A methionine lies in the middle of a helical face of the target, a DUF3791 domain-containing protein from Phocaeicola, with isoleucines beside it and charged side chains nearby. The binder is a three-helix miniprotein of 63 residues. Every structure and outcome here is computed, and none rests on a measurement.

Target sequence: MLHRKLNTRGLDAFSESDEERMSKIIIFAYVSSTAVDMDYDIKDKMEWTIIFIREFGRKYGLSMKQAFNYLSRFKGIDFIDRHYDYVHTQSFASMVDDIAEYCHRHGGALV

Starting binder: NKKKKRKLWKKILKAIAKKAFGVDEEEISEEILEEIIDFVEEEFENDEDVDFDEEDYAEFLEQ

This is the structural model for those sequences.
């Protein structure tokens, strides 16, 4: 069972040399007891992201390889990972527009 | 040719998991990977826009 403690700030507050590393090992061991749930979370993220990359490429005339490279370089993939709870509830068309603008603000040149 | 495309997709999916989400290939079960491959094959069944080959995969990893 995963604790409802989703607050990572407490973990960051204890960031120091070897003690930080041991704390991460303990947290990893605890999270490993929910490995099945983590597998389904990554499956969901990957499936959504693959379709997003296709739709992004369709809008901007890019192959999936080109779209993924662009999204990776200009923080688009990072945005999806950080905000997945929100992102996957939105339409692909809406997220293509928003993430293209985000990428542009981070140095991209498709817009 | 389907077996070649599935092997290519598996490599691509592992690269995406690692590069995008920081998940090593050992952290994703083979069963989950095969489910994702089944999903993308069904979704892209007649999609001409999705065409990866082995040279594209190698370049993809160099990113």
């Amino acid at each position: 069972m995963l604790h409802r403690k989703l607050n990572t700030r407490g973990l960051d507050a204890f960031s120091e040399s070897d003690e930080e590393r041991m704390s991460k090992i303990i947290i990893f061991a605890y999270v490993s007891s929910t490995a099945v749930d983590m597998d389904y979370d990554i499956k969901d993220k990957m499936e959504w992201t693959i379709i997003f990359i296709r739709e992004f490429g369709r809008k901007y005339g890019l192959s999936m390889k080109q779209a993924f490279n662009y999204l990776s370089r200009f923080k688009g993939i990072d945005f999806i990972d950080r905000h997945y709870d929100y992102v996957h509830t939105q339409s692909f068309a809406s997220m293509v527009d928003d993430i293209a603008e985000y990428c542009h603000r981070h140095g991209g040149a498709l817009v | 040719n389907k077996k070649k495309k599935r092997k290519l997709w598996k490599k691509i999916l592992k690269a995406i998991a690692k590069k995008a989400f920081g998940v090593d290939e050992e952290e994703i079960s083979e069963e989950i990977l095969e489910e994702i491959i089944d999903f993308v094959e069904e979704e892209f069944e007649n999609d001409e826009d999705v065409d990866f080959d082995e040279e594209d995969y190698a370049e993809f990893l160099e990113q």

The starting binder is the first baseline. As long as Phe21 to Trp, Ile36 to Leu and Val50 to Ala are included, the binder is predicted to outbind it. Trp21 keeps the phenylalanine's contacts with target Ile42, Lys45 and Asp81, leaves Met46, reaches Ile80 and Tyr84, and hydrogen-bonds to Thr49. The larger ring and its NH plausibly suit this partly polar pocket, though no substitution is tested alone. Leu36 gives up target Glu47, and Ala50 settles against target Met64. This mutant becomes the baseline.

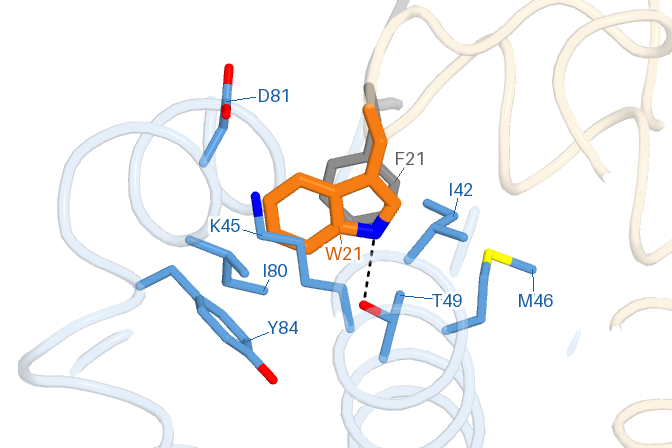
Phe21 to Trp, with the old side chain in gray, the new in orange, and target residues including Thr49, Ile80 and Tyr84 in blue. Throughout, dashed lines are the polar contacts of just the one model drawn; some don't hold up in repeat predictions, and the text doesn't count them.

Engineered into the baseline, Ile32 to Arg, Leu36 to Pro, Phe39 to Arg and Phe60 to Tyr greatly loosen predicted binding. Arg32 trades packing against target Asp39, Tyr40 and Lys43 for a salt bridge to Asp41, and binder Ile16 and Ala17 lose target Met46. Pro36 still touches the target, but lacks a backbone NH and may disrupt the second helix.

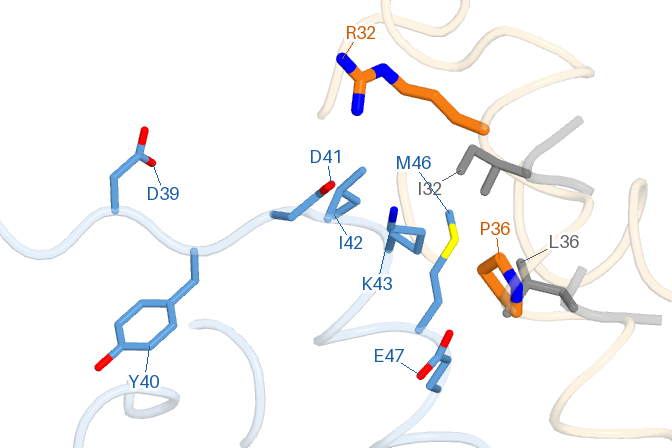
Leu36 to Pro and Ile32 to Arg, with target Asp41, Lys43 and Met46.

With Ala15 to Val, Asp49 to Gly, Phe60 to Met and Gln63 to Asn, the binder is expected to hold the target more firmly. The contacts do not explain this: Met60 keeps target Phe68 but loses Lys65, Asn63 gives up a hydrogen bond to target Asn69, and Val15 has no stable partner. Gly49 retains the backbone hydrogen bond to target Met64, perhaps with less strain in the loop. All four are carried forward.

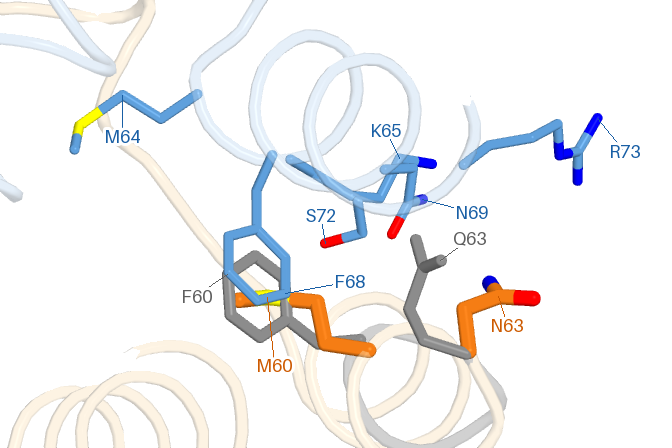
Phe60 to Met and Gln63 to Asn, with target Lys65, Phe68 and Asn69.

Carrying Glu35 to Lys, Leu36 to Tyr, Asp47 to Asn and Asp56 to Pro, the binder is predicted to attach far less firmly. It cannot be placed reliably, so its new contacts are unknown. The replaced acids form the baseline's salt bridges to target Lys43, Arg54, Arg58 and Lys65, and losing that charge pairing is a likely cost.

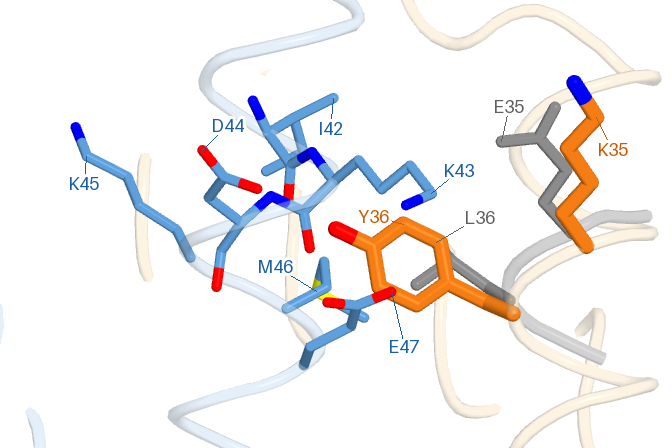
Leu36 to Tyr and Glu35 to Lys, overlaid on the baseline pose beside target Lys43 and Met46.

As long as Ser29 to His, Gly49 to Leu and Met60 to Leu are included, the binder is expected to underperform the baseline. Leu49 loses the backbone hydrogen bond to target Met64, and branched Leu60 leaves target Phe68 and only grazes Asn69. New polar contacts, including one from His29 to target Asp39, apparently do not compensate.

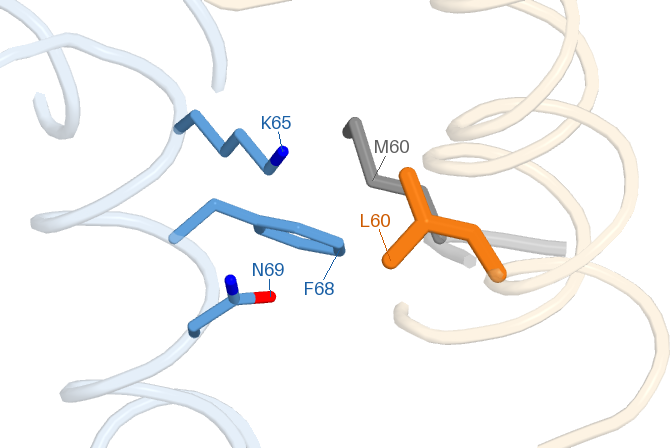
Met60 to Leu, with target Lys65, Phe68 and Asn69.

Introduced into the baseline, Phe44 to Tyr and Met60 to Gln loosen modelled binding. Tyr44 keeps target Arg54 and Met64 but loses Ile50 and Ile51, while Gln60 moves from target Phe68 to Lys65. Both substitutions bring polar groups to nonpolar surfaces, which may account for the decline.

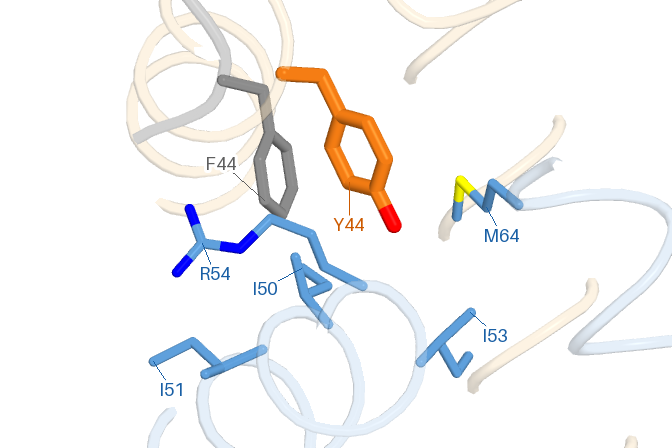
Phe44 to Tyr, with target Ile50, Ile51, Arg54 and Met64.

With Trp21 to Lys, Phe39 to Glu and Met60 to Ser, the binder is predicted to hold the target far less firmly. No trustworthy arrangement of the complex emerges. The mutant gives up large nonpolar side chains that cover target Ile80, Ile51 and Phe68, and Glu39 might also repel target Glu47.

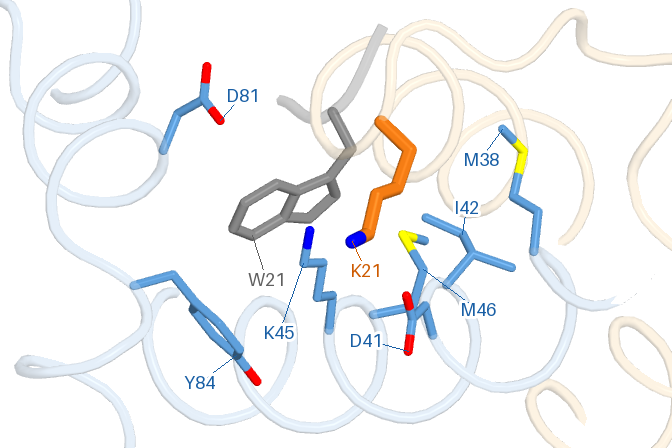
Trp21 to Lys, overlaid on the baseline pose beside target Ile42, Lys45, Asp81 and Tyr84.

Carrying Ile16 to Tyr, Leu36 to His and Phe44 to Met, the binder is expected to attach much less firmly. Its position on the target is again uncertain. In the baseline, binder Ile16 and Leu36 both rest on target Met46, where bulkier or more polar rings may fit poorly. Met44 also removes the ring that meets target Ile50 and Ile51.

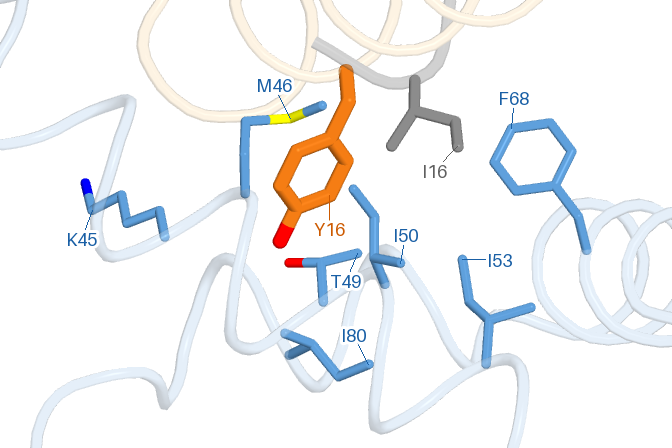
Ile16 to Tyr, overlaid on the baseline pose beside target Met46 and Phe68.

As long as Ile16 to Leu and Gly49 to Glu are present, the binder is predicted to fall short of the baseline. Local contacts offer little explanation, since Leu16 adds target Ile50 to Met46 and Phe68, and Glu49 keeps the backbone hydrogen bond. Binder Trp9 does lose target Met64, and the loop may miss the flexibility of glycine.

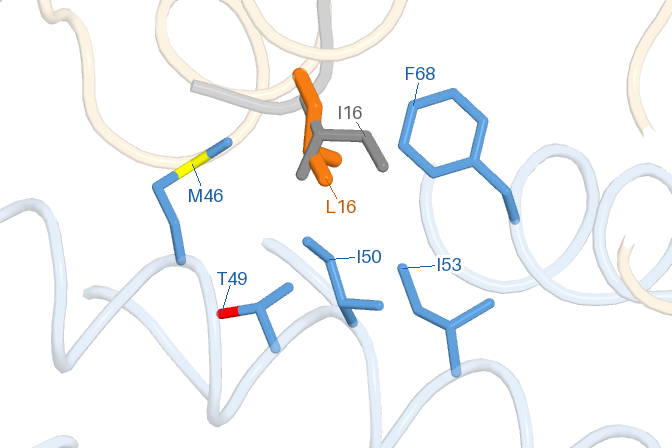
Ile16 to Leu, with target Met46, Ile50 and Phe68.

Built into the baseline, Ile32 to Glu, Phe39 to Trp, Asp47 to Met and Ala50 to Gly sharply weaken computed binding. Glu32 loses the isoleucine's packing and brings a like charge near target Asp41. Met47 cannot form the salt bridges to target Arg54 and Arg58, and Gly50 loses target Met64. These losses probably outweigh the added reach of Trp39 to target Ile50.

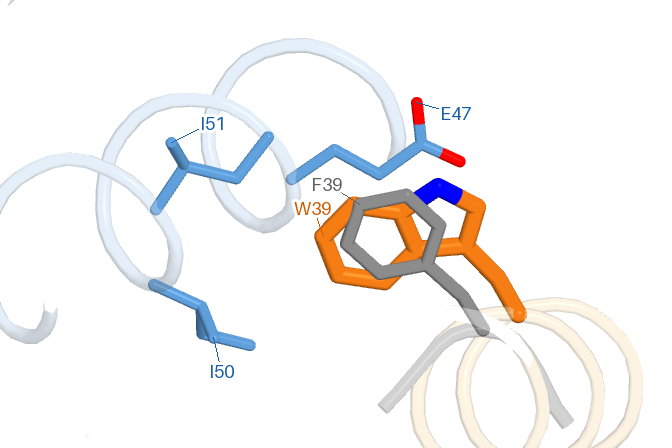
Phe39 to Trp, with target Glu47, Ile50 and Ile51.

With Ile16 to Tyr, Ile28 to Asn and Asp47 to Gln, the binder is expected to hold the target much less firmly. There is no dependable model of its contacts. Tyr16 may crowd target Met46 and Phe68, and neutral Gln47 cannot balance the target arginines. Binder Ile28 has no lasting target contact, though it could support the fold.

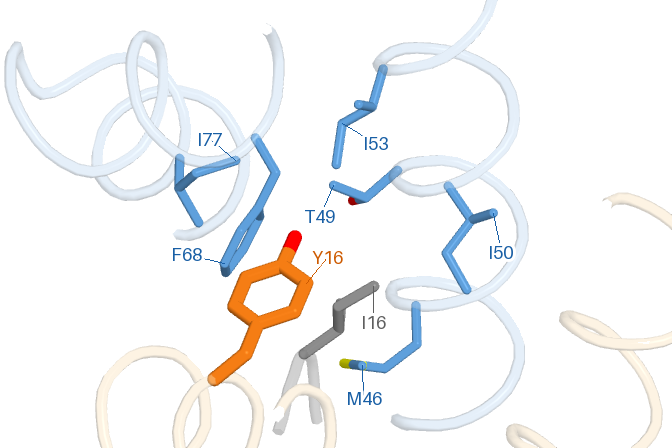
Ile16 to Tyr, with target Met46, Ile50, Phe68 and Ile77.

Carrying Ile32 to Val, Glu48 to Pro and Ala58 to Glu, the binder is predicted to attach more firmly. Val32 keeps target Asp39 and Lys43, and binder Met60 gains target Lys65. Positions 48 and 58 make no steady contact before or after, so the cause is unclear, though proline may stiffen the loop. This mutant becomes the baseline.

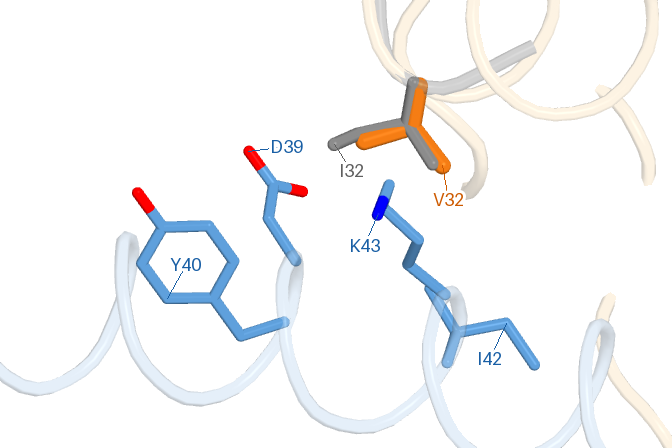
Ile32 to Val, with target Asp39 and Lys43.

As long as Trp21 to Glu, Phe44 to Leu, Gly49 to Asp and Met60 to Thr are included, the binder is expected to fall far below the baseline. Glu21 keeps only target Lys45 from the tryptophan's packing and sits near Asp81, which probably repels it. Leu44 loses target Ile50 and Ile51, Thr60 loses target Lys65 and Phe68, and the whole binder shifts.

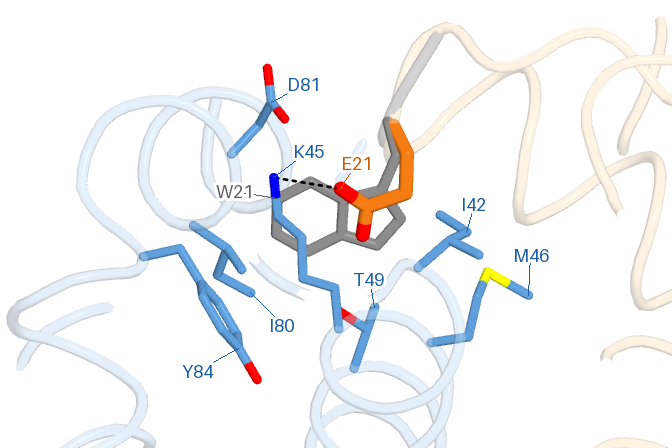
Trp21 to Glu, with target Lys45, Asp81 and Tyr84.

Engineered into the baseline, Leu8 to Ile and Glu62 to Ala tighten predicted binding. Neither position consistently touches the target in either form. Binder Glu59 gains packing against target Lys65, so the benefit is presumably indirect. Both substitutions are kept.

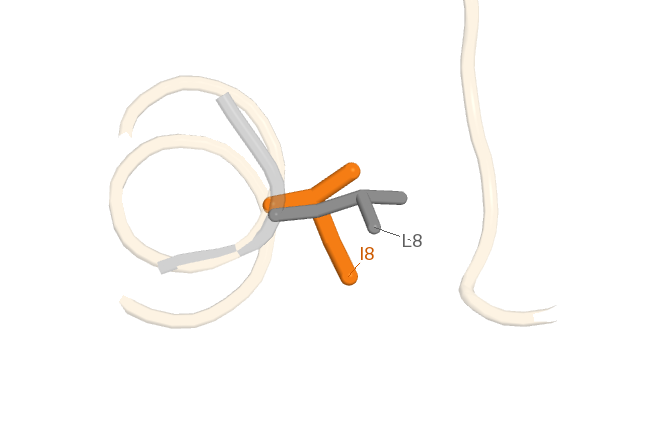
Leu8 to Ile, with no target residue near enough to be shown.

With Lys19 to Met, Val23 to Lys, Glu43 to Phe and Asn63 to Glu, the binder is modelled to hold the target less firmly. Met19 and Lys23 keep the old partners, and Phe43 newly reaches target Lys24 and Ile25. However, binder Phe44 loses target Ile51 and Met64, and Glu63 loses hydrogen bonding to target Asn69, suggesting that the new contacts come at the expense of more useful ones.

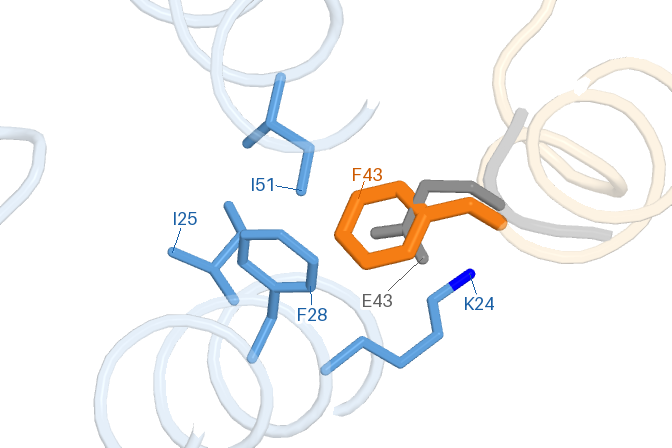
Glu43 to Phe, with the baseline overlaid on the new pose beside target Lys24, Ile25, Phe28 and Ile51.

Carrying Leu13 to Lys and Asp47 to Glu, the binder is predicted to attach far less firmly. Its placement is unresolved. Lys13 would put a charge where leucine meets target Met46 and Ile50. Glu47 keeps its charge, but its extra length may disturb pairing with target Arg54 and Arg58, so either substitution could contribute.

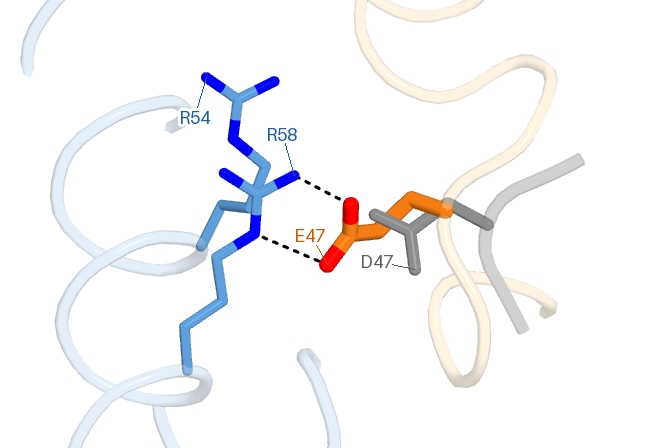
Asp47 to Glu, with target Arg54 and Arg58.

The best design is the baseline completed by Leu8 to Ile and Glu62 to Ala, and it is predicted to bind far better than the start: NKKKKRKIWKKILKVIAKKAWGVDEEEISEEVLEELIDFVEEEFENDPGADFDEEDYEEMLAN

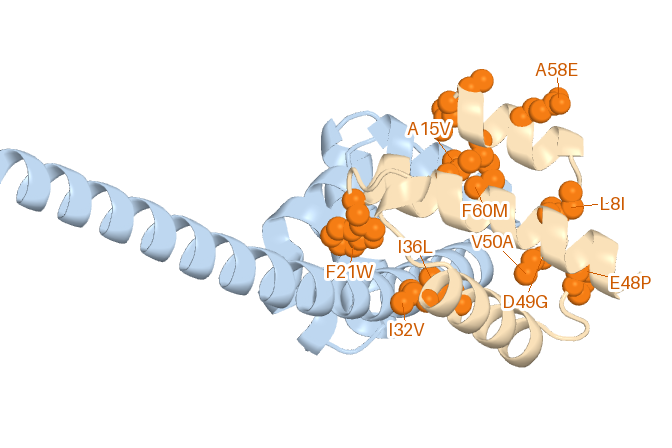
The final complex, with the target in pale blue, the binder in pale orange, and side chains that differ from the start as orange spheres.

The predictions favor a binder that covers target Met46, Ile50, Ile51, Met64 and Phe68 with nonpolar side chains, although individual preferences are inferred from grouped substitutions. On the binder, this means aliphatic Leu13, Ile16 and Leu36 around target Met46, aromatic Phe39 and Phe44 over the target isoleucines, and flexible Met60 against target Phe68. Binder Trp21 supplies both bulk and a hydrogen bond in the pocket by target Thr49, while a compact, uncharged residue suits position 32.

Around this core, the predictions favor binder Asp47 facing target Arg54 and Arg58, binder acids near target Lys43 and Lys65, and Gly49 where the binder's backbone meets target Met64. They disfavor charges at binder positions 13, 21, 32 and 39, polar rings at 16, 36 and 44, small polar residues at 60, proline within the contacting helices, and replacement of Asp47.